The target was a DUF7522 family protein from Haladaptataceae.

Target sequence: MRERVNRLADELKTELGDDIHGVFYGDFVHADYSVSYLHEGVQESFTPAEIRTLVDVVVDEQIVPHDHDELTHLLGDLDFTIRSFENSTHFLVWNSMENEGVFVGTSSDPTCFTPTVAALHSLVLHD

Starting minibinder sequence: SEENRRRIRRIRAQVKFYLEVRAQGFPDQFDDYIDLVDRFLEGIDEGDIEELEDLVEEAGGLEAGEEVQDFLREKVEELRELLN

Co-folded model of the target and the binder:
Amino acid sequence: MRERVNRLADELKTELGDDIHGVFYGDFVHADYSVSYLHEGVQESFTPAEIRTLVDVVVDEQIVPHDHDELTHLLGDLDFTIRSFENSTHFLVWNSMENEGVFVGTSSDPTCFTPTVAALHSLVLHD
Amino acid sequence: SEENRRRIRRIRAQVKFYLEVRAQGFPDQFDDYIDLVDRFLEGIDEGDIEELEDLVEEAGGLEAGEEVQDFLREKVEELRELLN
């Protein structure tokens, strides 16, 4: 997992430059996750505690949709979720069976969508 | 005791995250920070308070070391209460 996520982070740094803000992975249910990448600007703007709080809140709201048995039966597994805010966009891939996932934060620039989704989709297929 | 194990796991995760964020912020000392993560988490898993206190002292040699020491010292005190 670590090596695959680190390669994903490197790919996104190449494709997005300063628009890639952070890449985190691990067990978000128990708040036991690792940092693969964190942009210098994020570190200048927020303390480690503030970054942890932000990730925990955003991820907690995105995990619930992955546990909807009715939709999974009708549509298949939920691959990932996206939430776009005024100043940032947040992508989550979550595997509820393994309690593990990948969280990616980017700027709100819509040009971030396609490269980020493509990278995360490749990660899901190699699951 | 189950409550204590849950609280220790939470402290462990807080220390891991904090130090990994610092490692990202000080790339010239990245390996030093990751080494500290590994050793600190091992010390928590073993319940070795004396090793943790030694690691807090070693953290003073890092960039932003005083702030790192303050954070780690607080976590060691929380762990001491749970192990006694």

All structures and outcomes described here were computed predictions, plausible but not verified by measurement.

## Mutant 1: positions 16 and 24

The binder's first helix received K to N at position 16 and Q to E at position 24. K16 had formed a salt bridge with target D32, while Q24 had lain against target V35, Y37 and L38 and hydrogen-bonded to the backbone of S36. The predicted effect on binding was negative, so the starting design remained the incumbent, the best design so far. N16 only grazed target Y33 and S34, and E24 kept just L38. Losing either polar interaction could have accounted for the decline.

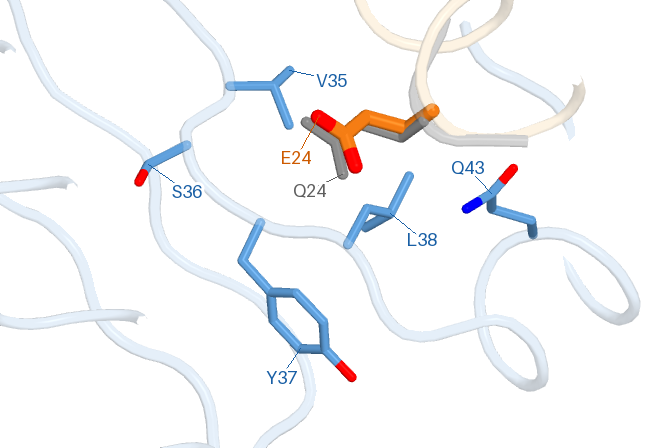
Q to E at position 24 beside target V35, S36, Y37, L38 and Q43, with the old side chain gray, the new one orange and the target's residues blue. Here and below, any dashes link polar atoms that lie close in one sampled model; only those that persist from model to model count as bonds in the text.

## Mutant 2: positions 24 and 25

This mutant combined Q to Y at position 24 with G to H at position 25. Q24 had rested along target V35 to L38, and the backbone of G25 had hydrogen-bonded to target Q43. Relative to the incumbent, the mutant was predicted to bind about the same and was set aside. Y24 preserved the glutamine's contacts, and both new residues hydrogen-bonded to target Q43, but the added contacts brought no net benefit.

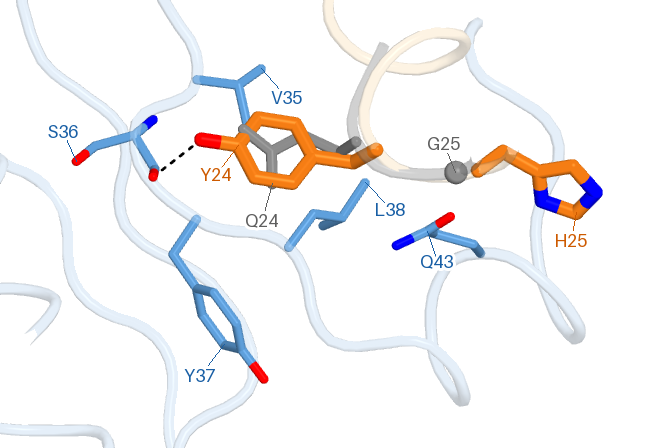
Q to Y at position 24 and G to H at position 25, with target V35 to L38 and Q43.

## Mutant 3: positions 16 and 21

The mutations were K to Y at position 16 and V to I at position 21. K16 had paired with target D32, and V21 had touched target L38 and P48. Predicted affinity fell sharply, and neither was kept. The mutant could not be placed reliably on the target. Loss of the salt bridge or crowding at position 21 may have contributed.

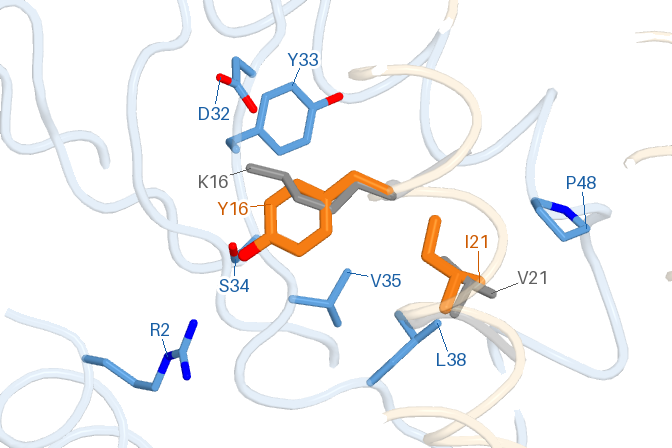
K to Y at position 16 and V to I at position 21, laid onto the incumbent's pose near target D32, S34, L38 and P48.

## Mutant 4: position 24

Q to Y at position 24 was tried alone, replacing the glutamine that lay along target V35 to L38. Its modelled binding was judged better, and it became the incumbent. Y24 retained the packing against target V35, Y37 and L38 and the hydrogen bond to the S36 backbone, while its own backbone bonded to target Q43. The ring probably covered this largely nonpolar patch more fully. Comparison with mutant 2 suggested that H25 had cancelled the gain there.

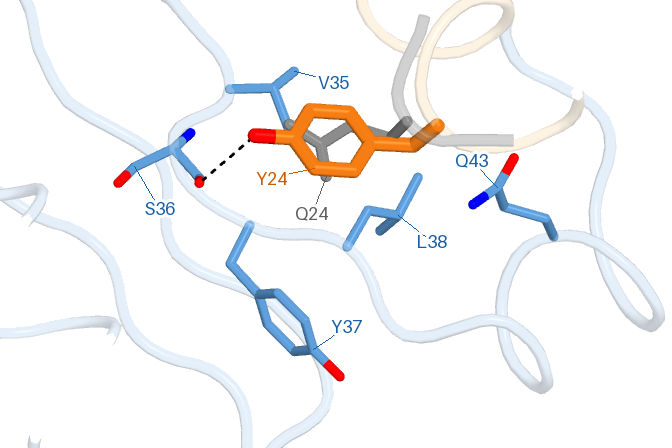
Q to Y at position 24, with target V35 to L38 and Q43.

## Mutant 5: position 20

E to R at position 20 replaced a glutamate that had touched target S34 and V35 and hydrogen-bonded to the V35 backbone. This mutant was predicted to bind far less tightly than the incumbent and was dropped. No dependable bound arrangement emerged. A carboxylate can accept a hydrogen bond from a backbone NH, a role the longer, positively charged arginine presumably could not fill.

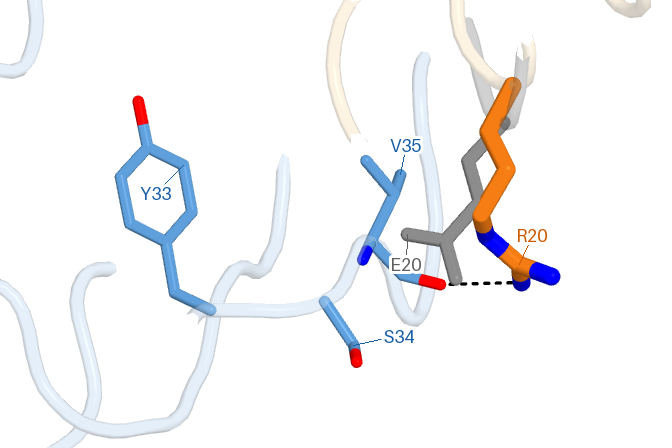
E to R at position 20, with target Y33, S34 and V35.

## Mutant 6: positions 17 and 22

F to Y at position 17 came with R to V at position 22. F17 had nestled among target F24, Y33, V35, I51 and R52, and R22 had leaned on target P48. Together they yielded a much looser binder in the model and were discarded. The mutant's placement was uncertain. Burying a hydroxyl in a mostly hydrophobic pocket was a plausible cost, although the valine could have shared the blame.

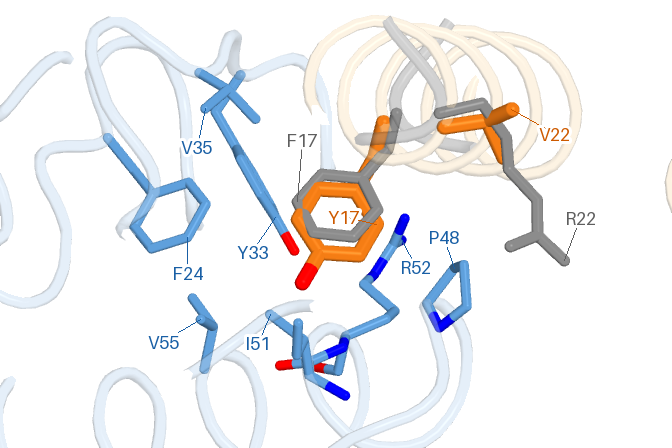
F to Y at position 17 and R to V at position 22, with target F24, Y33, V35, P48, I51 and R52.

## Mutant 7: positions 14 and 18

Next came Q to E at position 14 and Y to D at position 18. Q14 had only brushed target R52, and Y18 had rested on target P48. The computed effect on binding was positive, and both mutations entered the incumbent. E14 packed against target R52 and formed a salt bridge with it, while D18 still touched P48. Added negative charge near that arginine probably outweighed the losses elsewhere: binder R22 left target P48, and the backbones of binder Y24 and G25 released target Q43.

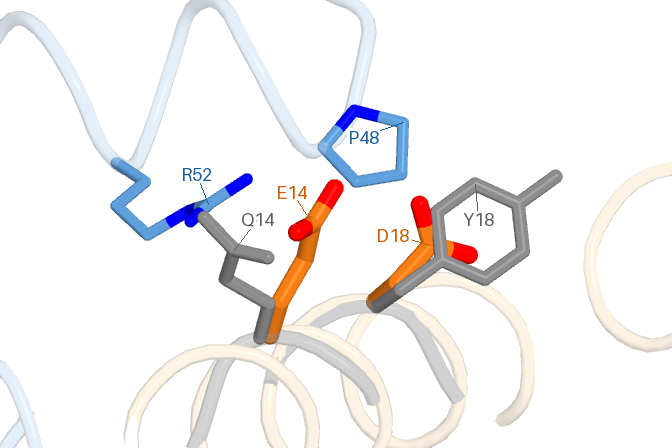
Q to E at position 14 and Y to D at position 18, with target P48 and R52.

## Mutant 8: position 79

L to V at position 79 altered a residue in the binder's fourth helix that had no lasting contact with the target. Relative to the incumbent, the mutant was expected to bind worse, and it was not kept. V79 made no steady contact either, so the interface offered no explanation.

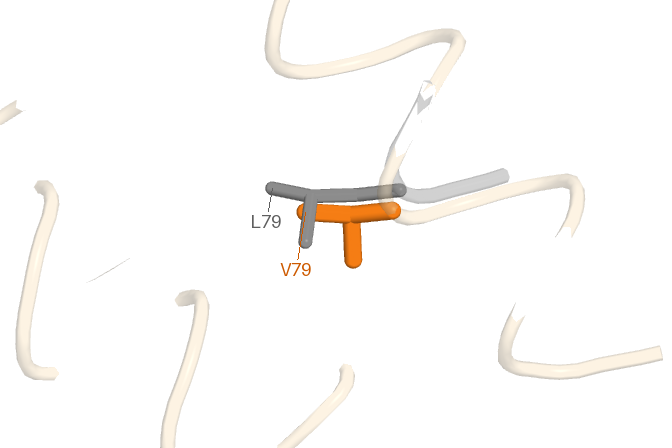
L to V at position 79, with no target residue near enough to draw.

## Mutant 9: position 22

R to Y at position 22 replaced an arginine that by then only skimmed target Q43 and P48. With this mutation, predicted affinity decreased, and R22 stayed. Y22 found no stable partner on the target. Even the arginine's marginal contacts may have helped, though the evidence was thin.

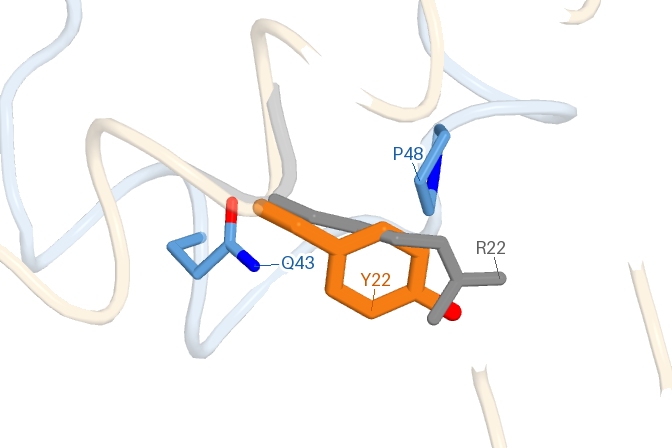
R to Y at position 22, with target Q43 and P48.

## Mutant 10: positions 24 and 76

Y to H at position 24 was paired with V to T at position 76. Y24 had covered target V35, Y37 and L38 and bonded to the S36 backbone, whereas V76, in the fourth helix, had no steady target contact. Modelled binding was judged far worse, and the incumbent stood. H24 engaged only target V35, through packing and a hydrogen bond to its backbone. Binder G25 regained target Q43, but binder A13 lost target D32. The smaller ring probably covered too little surface, and the polar T76 may also have unsettled the fold.

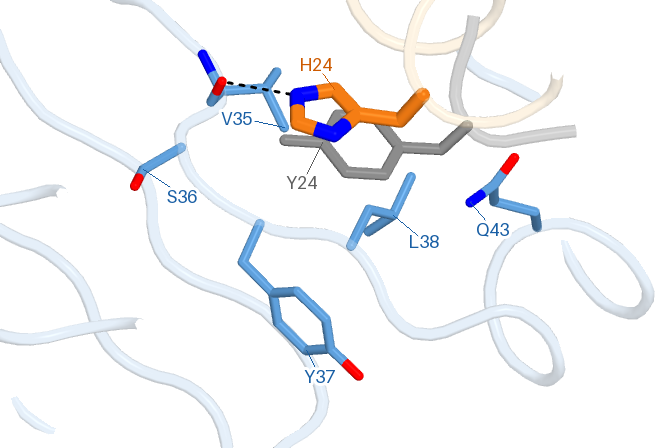
Y to H at position 24, with target V35 to L38 and Q43.

## Mutant 11: positions 17 and 24

This mutant carried F to L at position 17 and Y to K at position 24. F17 had occupied the pocket of target F24, Y33, V35, P48, I51 and R52, and Y24 had lain along target V35 to L38. It was predicted to bind much less tightly than the incumbent and was rejected. The model settled on no trustworthy complex. Removing both rings probably stripped away much of the nonpolar packing, but their separate costs were unknown.

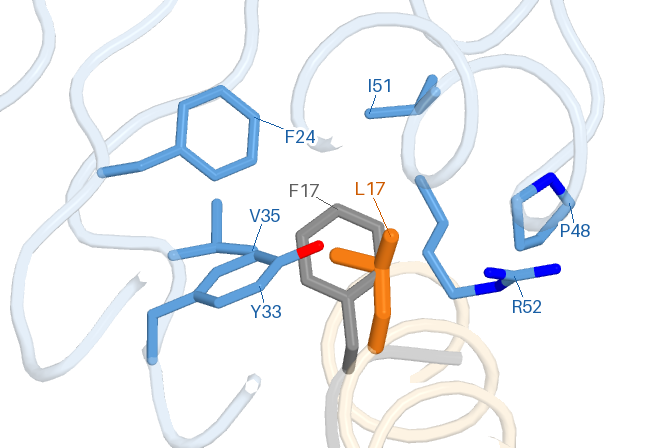
F to L at position 17, with target F24, Y33, V35, P48, I51 and R52.

## Mutant 12: positions 13 and 16

A to Q at position 13 and K to L at position 16 changed two partners of target D32, which A13 had touched and K16 had held in a salt bridge. The pair yielded a far looser predicted binder and was not carried forward. Q13 reached target A31 and Y33, bonding to the Y33 backbone, while L16 scarcely met Y33. Binder E20 gained a hydrogen bond to target S34, and binder V21 reached target I51. These gains apparently could not make up for leaving target D32 unpaired.

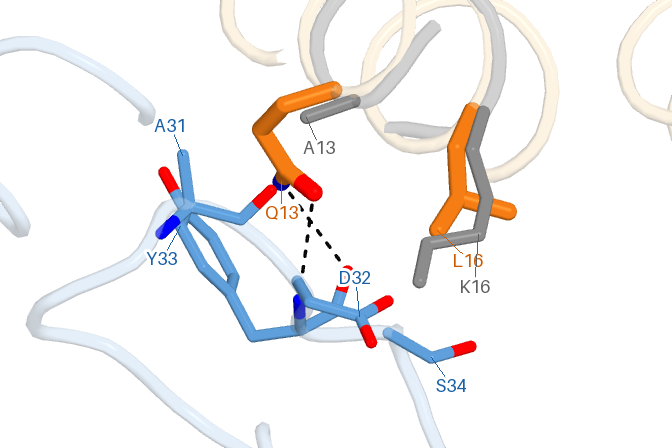
A to Q at position 13 and K to L at position 16, with target A31 to S34.

## Mutant 13: positions 21 and 37

V to A at position 21 was combined with V to K at position 37. V21 had touched target L38 and P48, while V37, in the binder's second helix, had no steady target contact. Predicted affinity increased, and this mutant became the incumbent. A21 touched only target P48, and K37 stayed off the interface. Binder R22 returned to target P48, and binder Y24 added packing against target S36. The smaller alanine may have let the helix settle differently, though a contribution from K37 could not be excluded.

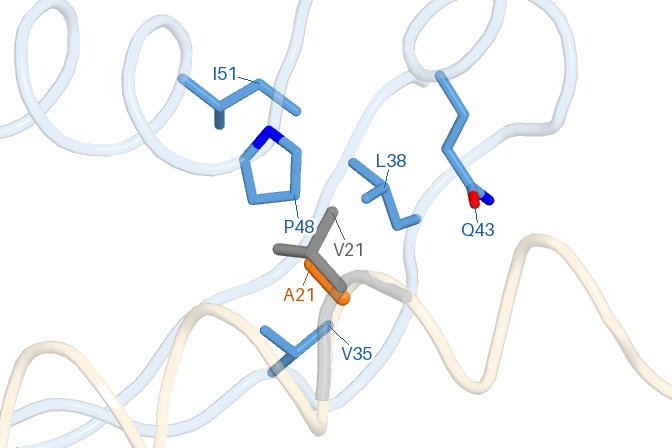
V to A at position 21, with target V35, L38, Q43, P48 and I51.

## Mutant 14: positions 32 and 79

The binder received D to E at position 32, in its second helix, and L to V at position 79. Neither old residue had consistently touched the target. The predicted effect on binding was neutral, and the incumbent was retained. Both new residues also stayed off the interface, in keeping with that result.

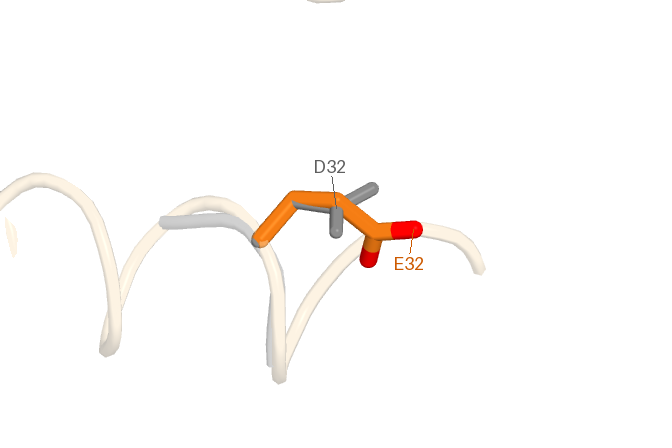
D to E at binder position 32, with no target residue near enough to draw.

## Mutant 15: positions 16 and 21

K to H at position 16 accompanied A to W at position 21. K16 had bridged to target D32, and A21 had sat against target P48. Relative to the incumbent, the mutant was computed to bind worse and was dropped. H16 hydrogen-bonded to target D32 and S34, and W21 spread across target L38, V42, Q43, F46, T47, P48 and I51. However, binder R22 and Y24 lost their packing against target P48 and S36, respectively. The bulky indole may have displaced its neighbours, and a mostly neutral histidine may have been a poor substitute for lysine.

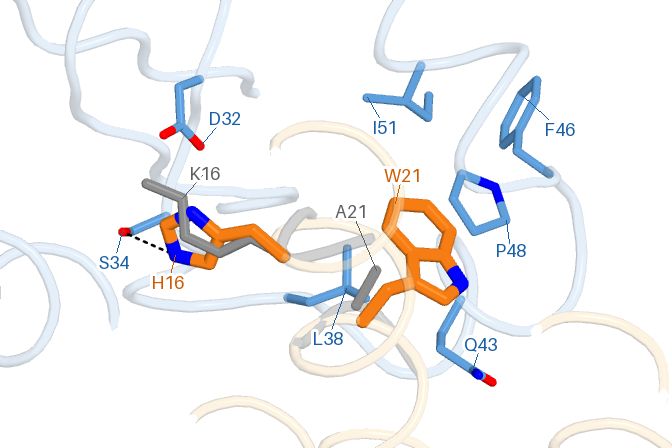
K to H at position 16 and A to W at position 21, with target D32, S34, L38, Q43, F46, P48 and I51.

## Mutant 16: positions 34 and 61

I to M at position 34 and G to E at position 61 fell in the binder's second and third helices, at sites without steady target contact. Modelled binding was judged roughly equivalent, and neither was adopted. The new side chains likewise found no target partner.

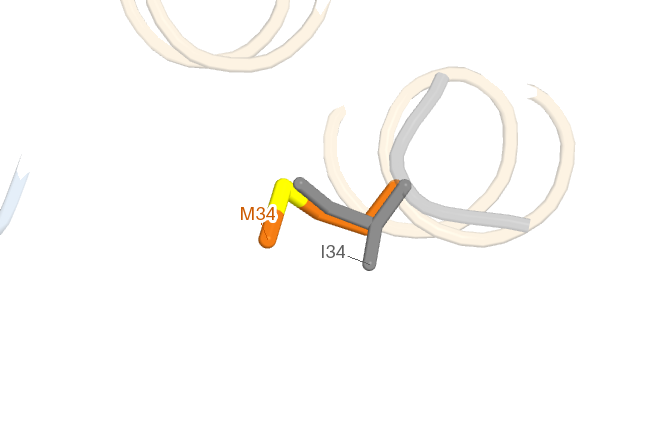
I to M at binder position 34, with no target residue near enough to draw.

## Mutant 17: positions 14 and 17

E to Q at position 14 was joined by F to M at position 17. In this incumbent E14 only grazed target R52, while F17 still filled the pocket around target F24, Y33 and I51. The mutant was predicted to bind far less tightly and was discarded. Its position on the target was unresolved. Flexible methionine probably filled the pocket less well than a flat ring, and the lost charge may have added to the cost.

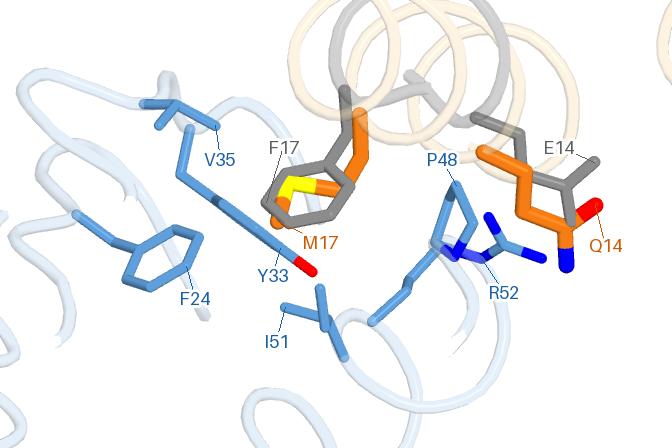
E to Q at position 14 and F to M at position 17, with target F24, Y33, V35, P48, I51 and R52.

## Mutant 18: position 79

L to V at position 79, still away from the interface, was tried alone on the newer incumbent. It yielded a binder predicted to be about equivalent, so L79 stayed. V79 made no lasting target contact, although binder Y24 lost its packing against target S36. The contacts did not explain why the same mutation had fared worse in mutant 8.

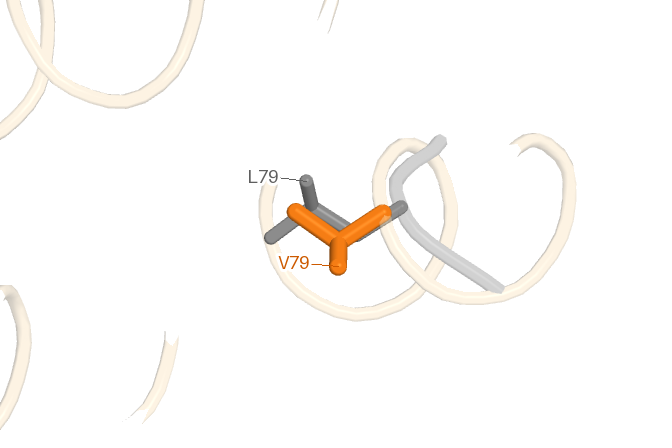
L to V at position 79, with no target residue close enough to show.

## Mutant 19: positions 13 and 14

A to V at position 13 came with E to L at position 14. A13 had rested against target D32, and E14 had lightly touched target R52. The predicted effect on binding was strongly negative, and the incumbent held. No reliable complex was obtained. The branched valine may have crowded target D32, and leucine offered no charge to complement target R52.

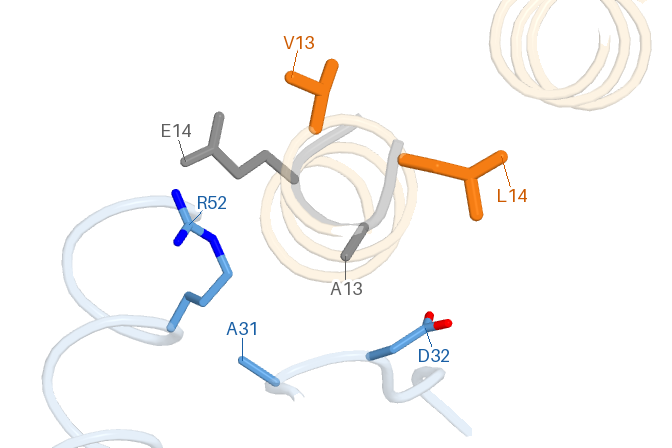
A to V at position 13 and E to L at position 14, laid onto the incumbent's pose near target A31, D32 and R52.

## The final design and the target's preferences

The best design was mutant 13, which had a confidently modelled interface and was predicted to bind far better than the start. It carried Q to E at position 14, Y to D at position 18, V to A at position 21, Q to Y at position 24 and V to K at position 37.

Final sequence: SEENRRRIRRIRAEVKFDLEARAYGFPDQFDDYIDLKDRFLEGIDEGDIEELEDLVEEAGGLEAGEEVQDFLREKVEELRELLN

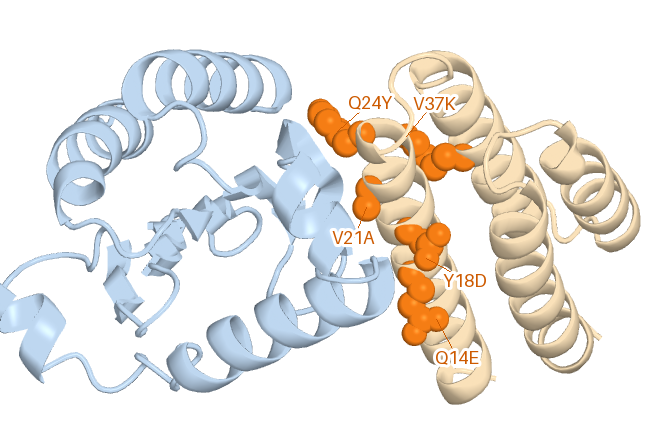
The whole final complex, with the target pale blue, the binder pale orange and the side chains that differ from the start as orange spheres.

The predictions favored an interface carried by the binder's first helix, with two aromatic anchors. F17 filled the pocket of target F24, Y33, V35, P48, I51 and R52, while Y24 covered the target strand from V35 to L38 and hydrogen-bonded to its backbone. That tyrosine was the only gain traced to a single mutation. Around the anchors, the model preferred a positive K16 for target D32 and an acceptor, E20, for the target V35 backbone. It also favored the acidic pair E14 and D18 near target R52 and P48, although the E14 salt bridge did not persist. Small residues suited positions 13, 21 and 25, with R22 lying against target P48.

The predictions argued against reversing the charge at position 20 or placing tyrosine at position 22. Every mutant that replaced A13, K16 or F17, or exchanged Y24 for histidine or lysine, also fared worse, though each carried a second mutation. Changes confined to the other helices brought no gain. Overall, the model favored keeping the rings and polar partners in place, with small side chains between them, over adding bulk to make more contacts.